The target is MraZ, a transcriptional regulator from a Chloroflexota bacterium.

Target sequence: MPPPTAFLGEFEHSIDDKSRLAVPARFRAALEDGLVITRGLDRCLVIWDTDSWRVQAERVRTLNPWQADARRMQRHFFSGAVPAQPDKLGRVVIPQFLRAYAQLETEVVVVGLADRVEVWSKVAWERERAEAERDSAELAEHLAATPRTAD

The starting design is a 94-residue minibinder: SINDPNLTPAQRQKAINKQVALFLMDEIINGVRRAMSKTPKSDGARRAEISKRLKQMQDLVEELVDGIDADKTTEAEVAGYAKKIRDMIKELLQ

Computed backbone of the complex, before any changes:
């Protein structure tokens, strides 16, 4: 049984010469029965456990198909979704088209986001973290200046 | 899980041993990454040696996991694998 907050923390890892990523040991219990790798919205990859995949896939599948943005999201999400099974050492092969999408090289950062895992190139993660820190300060200042709504 | 109150002492120890084996993979990957970062790309011989040692350490973890799954590995043997692997990482980083 995976822990309730299965995916927390940031781990520097690498992709080996057979294009395999070893999932951090802390995440392996939640992923050992299967996982799905998808494109992320921010030029990263997302790894879902089976239960989280089912929930997220249902949300995307039921987007209103009369909206072009919904169809674009569905194509982006599902056409890149790769089911996989970690080996006994917790390694998964990352297909080339996903490595290209996220611009993954040897050095990667594996990030837990509670209900999912993200995989970033080390360079892209350093940039994203710096931007997120800057944006967070601006957002905090904005939220502090804006009264809360009732609902 | 390790904290399941219905586990026998043997089942609990097996789960602990499996967790140790999984953390050894993290240690191996981090040690090899550090060794590679210290090794110039022009030193192909050293980089090939590091890759060979990575494979050797991964093979040891696989052997350990297989033994745990088959109920053939004692707690003392798990500790022996961990020590051997950690010594190999230490040598790699010298």
């Amino acid at each position: 049984m995976p822990p309730p907050t299965a995916f927390l923390g940031e781990f520097e890892h690498s992709i080996d010469d057979k294009s395999r990523l070893a999932v951090p040991a802390r995440f392996r219990a939640a992923l050992e029965d299967g996982l799905v790798i998808t494109r992320g919205l921010d030029r990263c990859l997302v790894i879902w456990d089976t239960d989280s995949w089912r929930v997220q896939a249902e949300r995307v599948r039921t987007l209103n198909p009369w909206q072009a943005d919904a169809r674009r999201m569905q194509r982006h999400f599902f056409s890149g979704a790769v089911p996989a099974q970690p080996d006994k050492l917790g390694r998964v092969v990352i297909p080339q088209f996903l490595r290209a999408y996220a611009q993954l090289e040897t050095e990667v950062v594996v990030v837990g986001l509670a209900d999912r895992v993200e995989v970033w190139s080390k360079v892209a993660w350093e940039r994203e973290r710096a931007e997120a820190e800057r944006d967070s300060a601006e957002l905090a200042e904005h939220l502090a200046a804006t009264p809360r709504t009732a609902d | 899980s390790i904290n399941d109150p219905n586990l026998t002492p043997a089942q609990r120890q097996k789960a602990i041993n499996k967790q140790v084996a999984l953390f050894l993979m993290d240690e191996i990957i981090n040690g090899v990454r550090r060794a590679m970062s210290k090794t110039p790309k022009s030193d192909g011989a050293r980089r090939a040696e590091i890759s060979k040692r990575l494979k050797q350490m991964q093979d040891l973890v696989e052997e350990l996991v297989d033994g745990i799954d088959a109920d053939k590995t004692t707690e003392a043997e798990v500790a022996g694998y961990a020590k051997k692997i950690r010594d190999m990482i230490k040598e790699l980083l010298q």

The site on MraZ includes a strand carrying Glu12, His13 and Ser14, a helix bearing Ala25 and Arg28, a loop with Lys88 and Leu89, and a patch around Glu107 and Lys122. Two binder helices face it.

All structures and binding effects here are computed, not measured, and may be mistaken. Each candidate carries one binder mutation and is compared with the parent, the best design so far.

## Candidate 1: D26R

Binder Asp26, in helix 1, rests against target Pro24 and Ala25 and hydrogen-bonds to the Ala25 backbone. Before we order D26R, does it hurt binding?

Prediction: Yes, binding suffers badly. No reliable pose emerges. Arginine probably cannot replace aspartate as a hydrogen-bond acceptor.

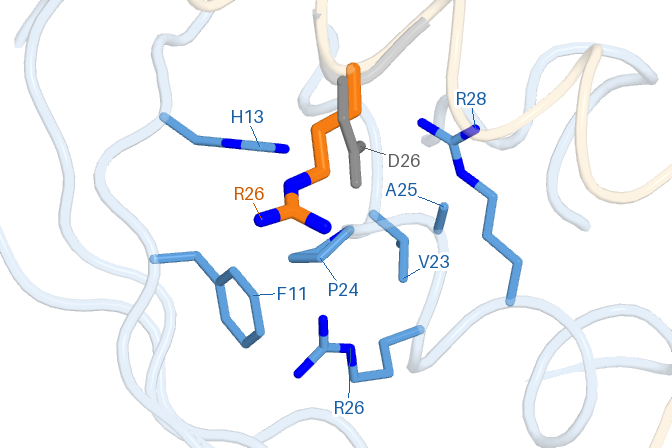
D26R on the parent's pose near target Pro24 and Ala25, with the old side chain gray, the new one orange and target residues blue. Only one of the repeated predictions is pictured each time, with dashes for its possible hydrogen bonds; the discussion ignores those that don't recur across predictions.

## Candidate 2: D26L

Leucine is closer in size to that aspartate beside target Ala25. Does D26L improve or worsen binding?

Prediction: It worsens it greatly. The binder's placement becomes uncertain, suggesting that nonpolar contact cannot substitute for the hydrogen bond.

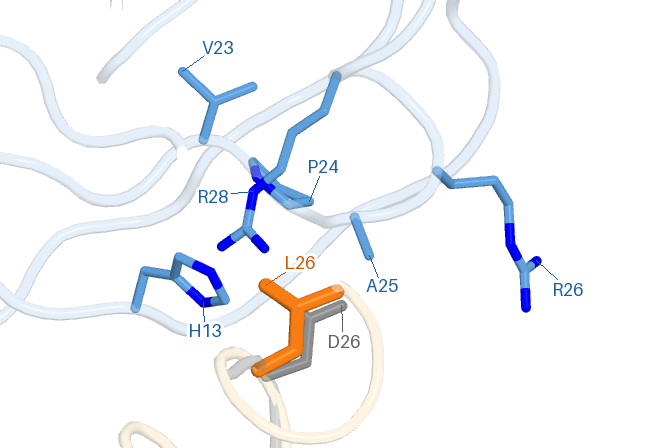
D26L on the parent's pose, beside target Pro24 and Ala25.

## Candidate 3: R33F

Binder Arg33, in helix 1, forms a salt bridge with target Glu12. Is it true that R33F leaves binding unaffected?

Prediction: No, binding rises, and this becomes the parent. Phenylalanine touches target Glu12, His13, Glu107 and Lys122, while backbone hydrogen bonds link binder positions 29 and 33 to target Ser14. Broader packing apparently outweighs the lost charge pair.

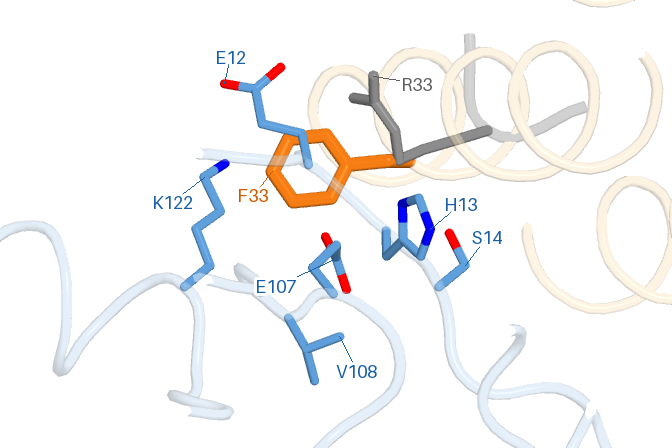
R33F among target Glu12, His13, Glu107 and Lys122.

## Candidate 4: S37F

One turn along, binder Ser37 hydrogen-bonds to target Lys122. Does S37F leave binding intact?

Prediction: No, it severely impairs binding. There is no dependable pose, but the ring removes a hydroxyl and may crowd this spot.

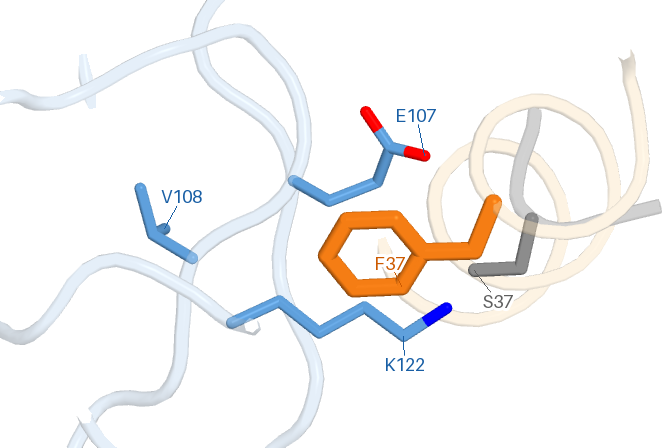
S37F on the parent's pose, near target Glu107 and Lys122.

## Candidate 5: D26G

D26G removes the side chain that meets target Pro24 and Ala25. Before it goes on the order sheet, does it hurt binding?

Prediction: Yes, severely, and the complex is poorly defined. With large, nonpolar and minimal replacements all losing, aspartate's hydrogen bond is the likely requirement.

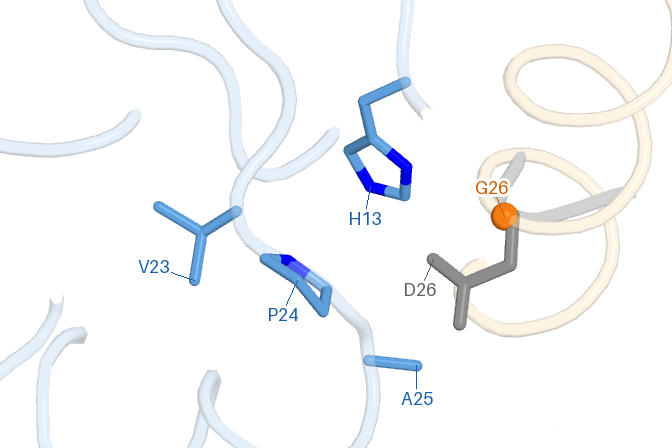
D26G on the parent's pose, by target Pro24 and Ala25.

## Candidate 6: F33Y

F33Y adds a hydroxyl to the binder ring lying against target Glu12, His13, Glu107 and Lys122. Does that improve or worsen binding?

Prediction: It improves it, and Tyr33 is carried forward. The ring keeps those neighbors, though the backbone hydrogen bond to target Ser14 goes. Binder Ile29 reaches target Ala22, and binder Lys55 no longer sits near target Lys18, so the benefit may be indirect.

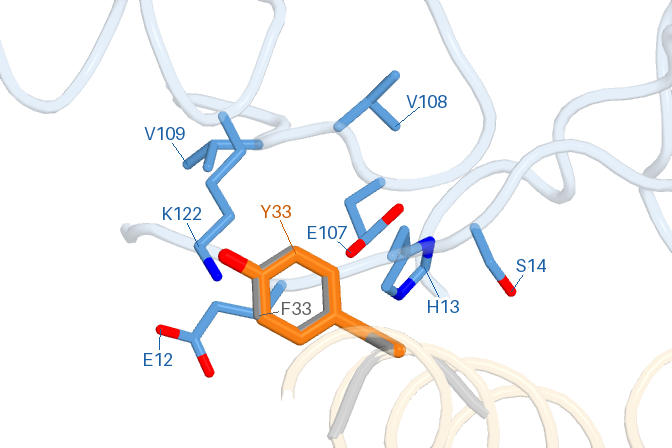
F33Y among target Glu12, His13, Glu107 and Lys122.

## Candidate 7: R47Y

Binder Arg47, in helix 2, makes a salt bridge with target Glu107. Would R47Y leave binding unaffected?

Prediction: No, binding drops sharply. Tyrosine only grazes Glu107, and binder Asn30 loses its hydrogen bond to the target Glu12 backbone. A new bond from binder Ser37 to Glu107 seems too little to replace the charge pair.

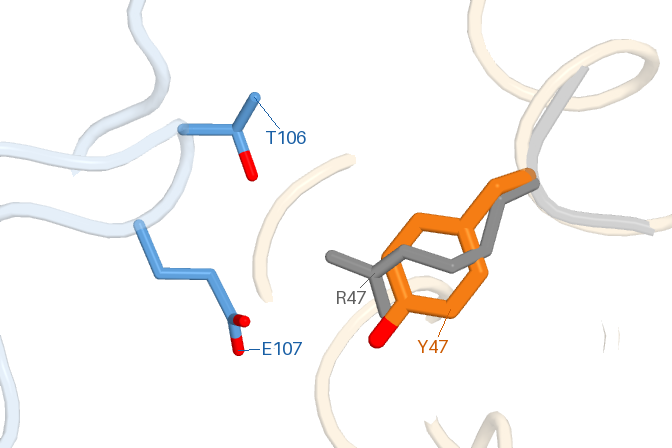
R47Y beside target Thr106 and Glu107.

## Candidate 8: M25Y

Binder Met25, in helix 1, lies against target Leu89 and Arg91. Does binding survive M25Y intact?

Prediction: No, it is greatly impaired. No trustworthy pose results. Perhaps flexible methionine fits where a rigid ring cannot.

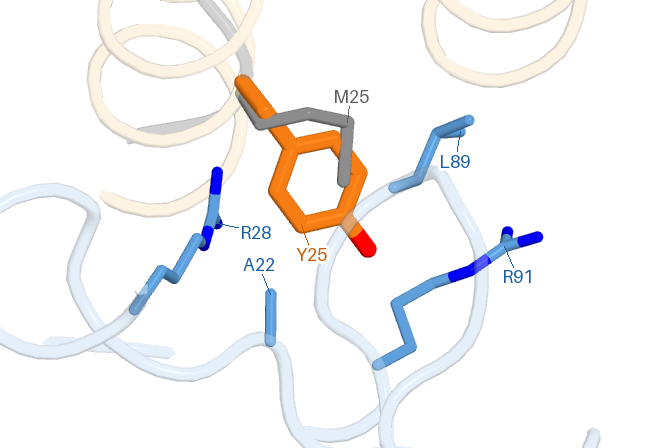
M25Y on the parent's pose, near target Leu89 and Arg91.

## Candidate 9: M36N

Binder Met36, in helix 1, touches target Thr106 and Glu107. Before ordering M36N, should we expect it to hurt binding?

Prediction: No, it is essentially neutral, and the parent stays. Asparagine retains only Glu107, suggesting that the Thr106 contact contributes little.

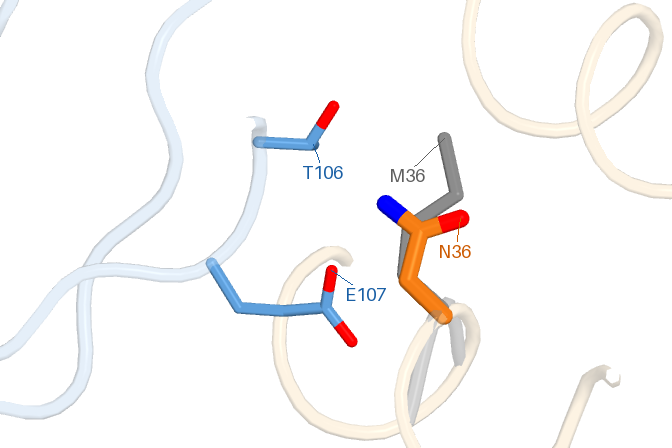
M36N beside target Thr106 and Glu107.

## Candidate 10: L22A

Binder Leu22, in helix 1, meets target Arg28 through packing and a backbone hydrogen bond. Can you tell whether L22A improves or worsens binding?

Prediction: It improves it, giving a new parent. Alanine loses the hydrogen bond but touches both Ala25 and Arg28 on the target. A smaller side chain may let the helices settle together.

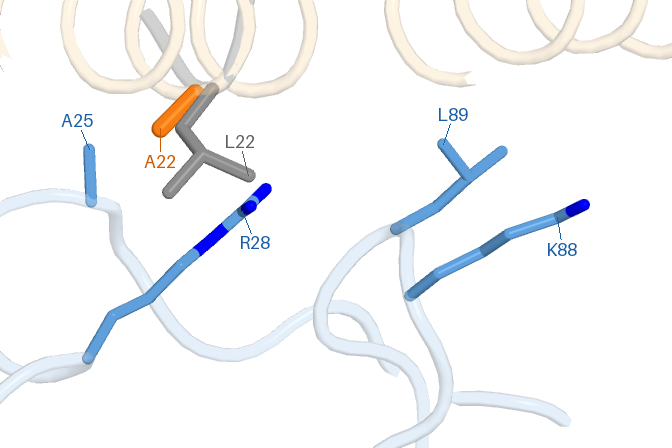
L22A near target Ala25 and Arg28.

## Candidate 11: L54Q

Binder Leu54, in helix 2, leans on target Asp16. Is it true that L54Q leaves binding unaffected?

Prediction: Yes, essentially unaffected, so leucine stays. Glutamine keeps the contact, which apparently needs no hydrophobic side chain.

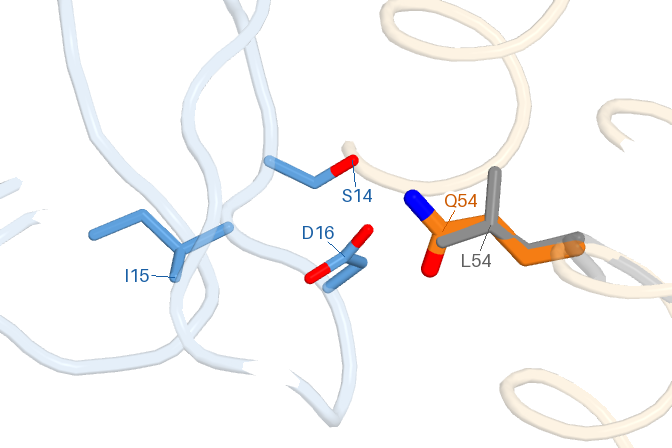
L54Q near target Ser14, Ile15 and Asp16.

## Candidate 12: I29S

Binder Ile29, in helix 1, contacts target His13, Ser14 and Ala22, with a backbone hydrogen bond to Ser14. Does I29S leave binding intact?

Prediction: Yes, and it improves it, so Ser29 joins the parent. Serine adds hydrogen bonds to target His13 and to the side chain and backbone of Ser14, while binder Tyr33 reaches target Val108. This polar strand seems to suit a small hydroxyl-bearing partner.

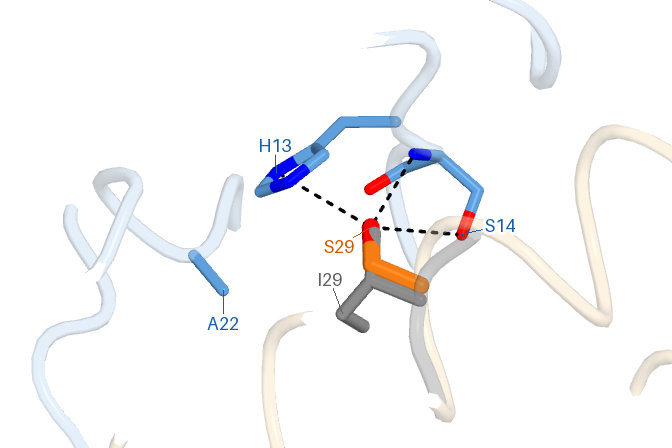
I29S beside target His13, Ser14 and Ala22.

## Candidate 13: L54E

L54E puts an acid where binder Leu54 touches target Asp16. Before we order it, does it hurt binding?

Prediction: No, it is about neutral and is not kept. Glutamate hydrogen-bonds to target Ser14, and binder Gln58 to target Arg20. These gains may be offset by repulsion from Asp16 and a lost bond between binder Ser29 and target His13.

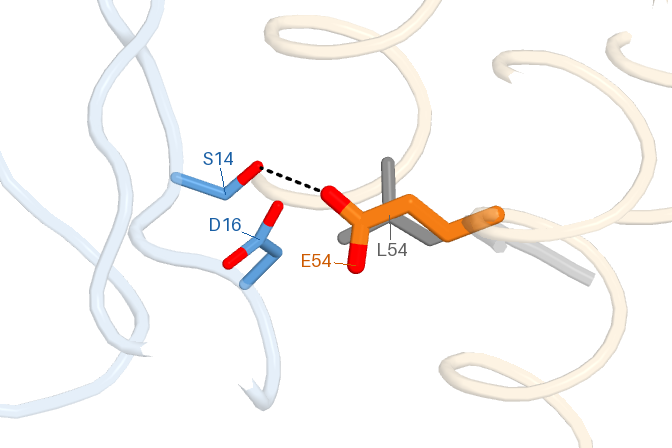
L54E near target Ser14 and Asp16.

## Candidate 14: Y33F

Binder Tyr33 now touches target Glu12, His13, Glu107, Val108 and Lys122. Does Y33F improve or worsen binding?

Prediction: Neither; it looks neutral, and tyrosine stays. Phenylalanine keeps those neighbors and regains the backbone hydrogen bond to target Ser14. In this parent, the ring seems to matter more than its hydroxyl.

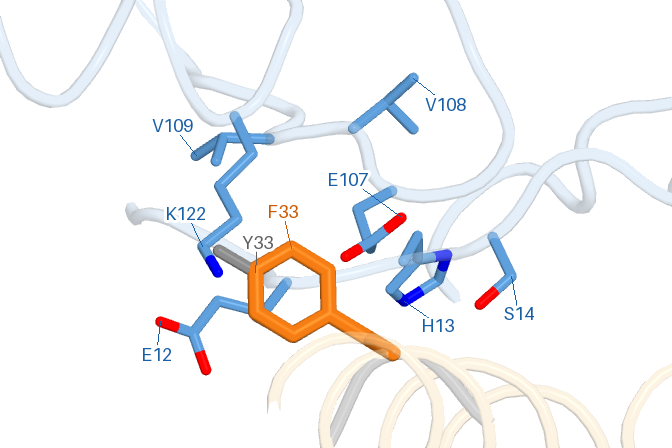
Y33F among target Glu12, His13, Glu107, Val108 and Lys122.

## Candidate 15: Q58Y

Binder Gln58, in helix 2, hydrogen-bonds to target Arg91. Would binding be unaffected by Q58Y?

Prediction: Yes, essentially, and the parent stands. Tyrosine lies against Arg91, and binder Tyr33 gains a backbone hydrogen bond to target Ser14. That may balance the bonds binder Ser29 loses to the target His13 and Ser14 side chains.

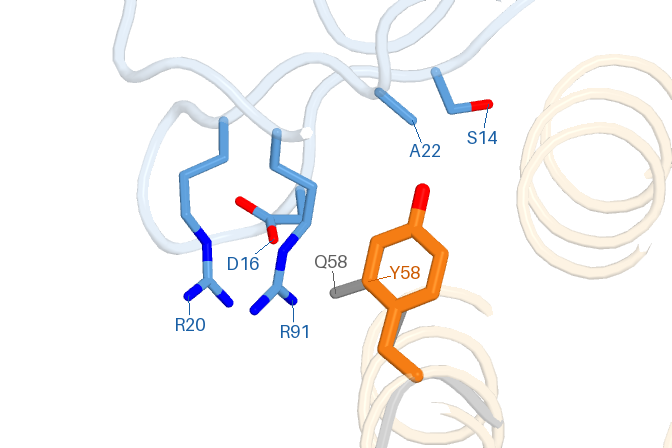
Q58Y near target Arg20 and Arg91.

## Candidate 16: E62K

Binder Glu62, in helix 2, touches target Leu89 and forms a salt bridge with neighboring Lys88. Does E62K leave binding intact?

Prediction: No, binding is heavily impaired. Lysine keeps only Leu89, and binder Ser29 loses hydrogen bonds to the target strand. Charge reversal is the likely cause, even though binder Asp69 now pairs with target Lys88.

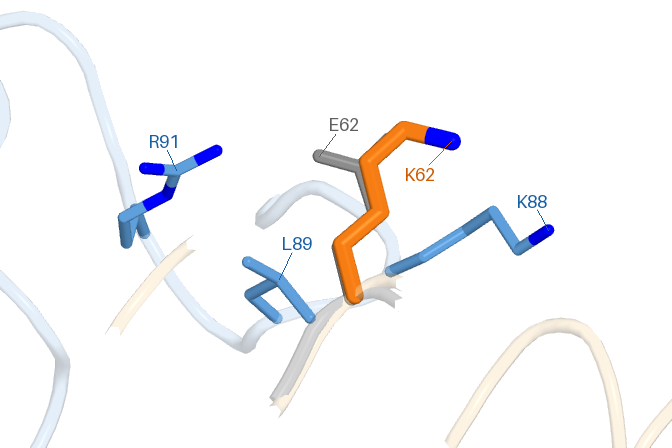
E62K beside target Lys88, Leu89 and Arg91.

## What the predictions favor

The best design is candidate 12, carrying L22A/I29S/R33Y, and it is predicted to bind far better than the start.

Final sequence: SINDPNLTPAQRQKAINKQVAAFLMDEISNGVYRAMSKTPKSDGARRAEISKRLKQMQDLVEELVDGIDADKTTEAEVAGYAKKIRDMIKELLQ

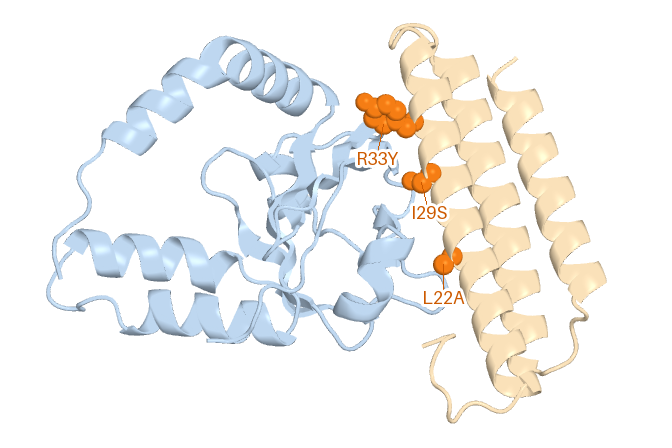
The final complex, with the target pale blue, the binder pale orange and the L22A/I29S/R33Y side chains as orange spheres.

On binder helix 1, the predictions favor a small residue at 22, methionine at 25, and aspartate at 26 to bond with the target Ala25 backbone. Further along, they favor serine at 29 facing the target's polar strand, an aromatic ring at 33, and serine at 37 near target Glu107 and Lys122.

On helix 2, they favor complementary charges: binder Arg47 opposite target Glu107, and binder Glu62 opposite target Lys88. Binder positions 36, 54 and 58 tolerate the mutations tried. The predictions argue against replacing Asp26, placing bulky rings at 25 or 37, or breaking the salt bridges at 47 and 62.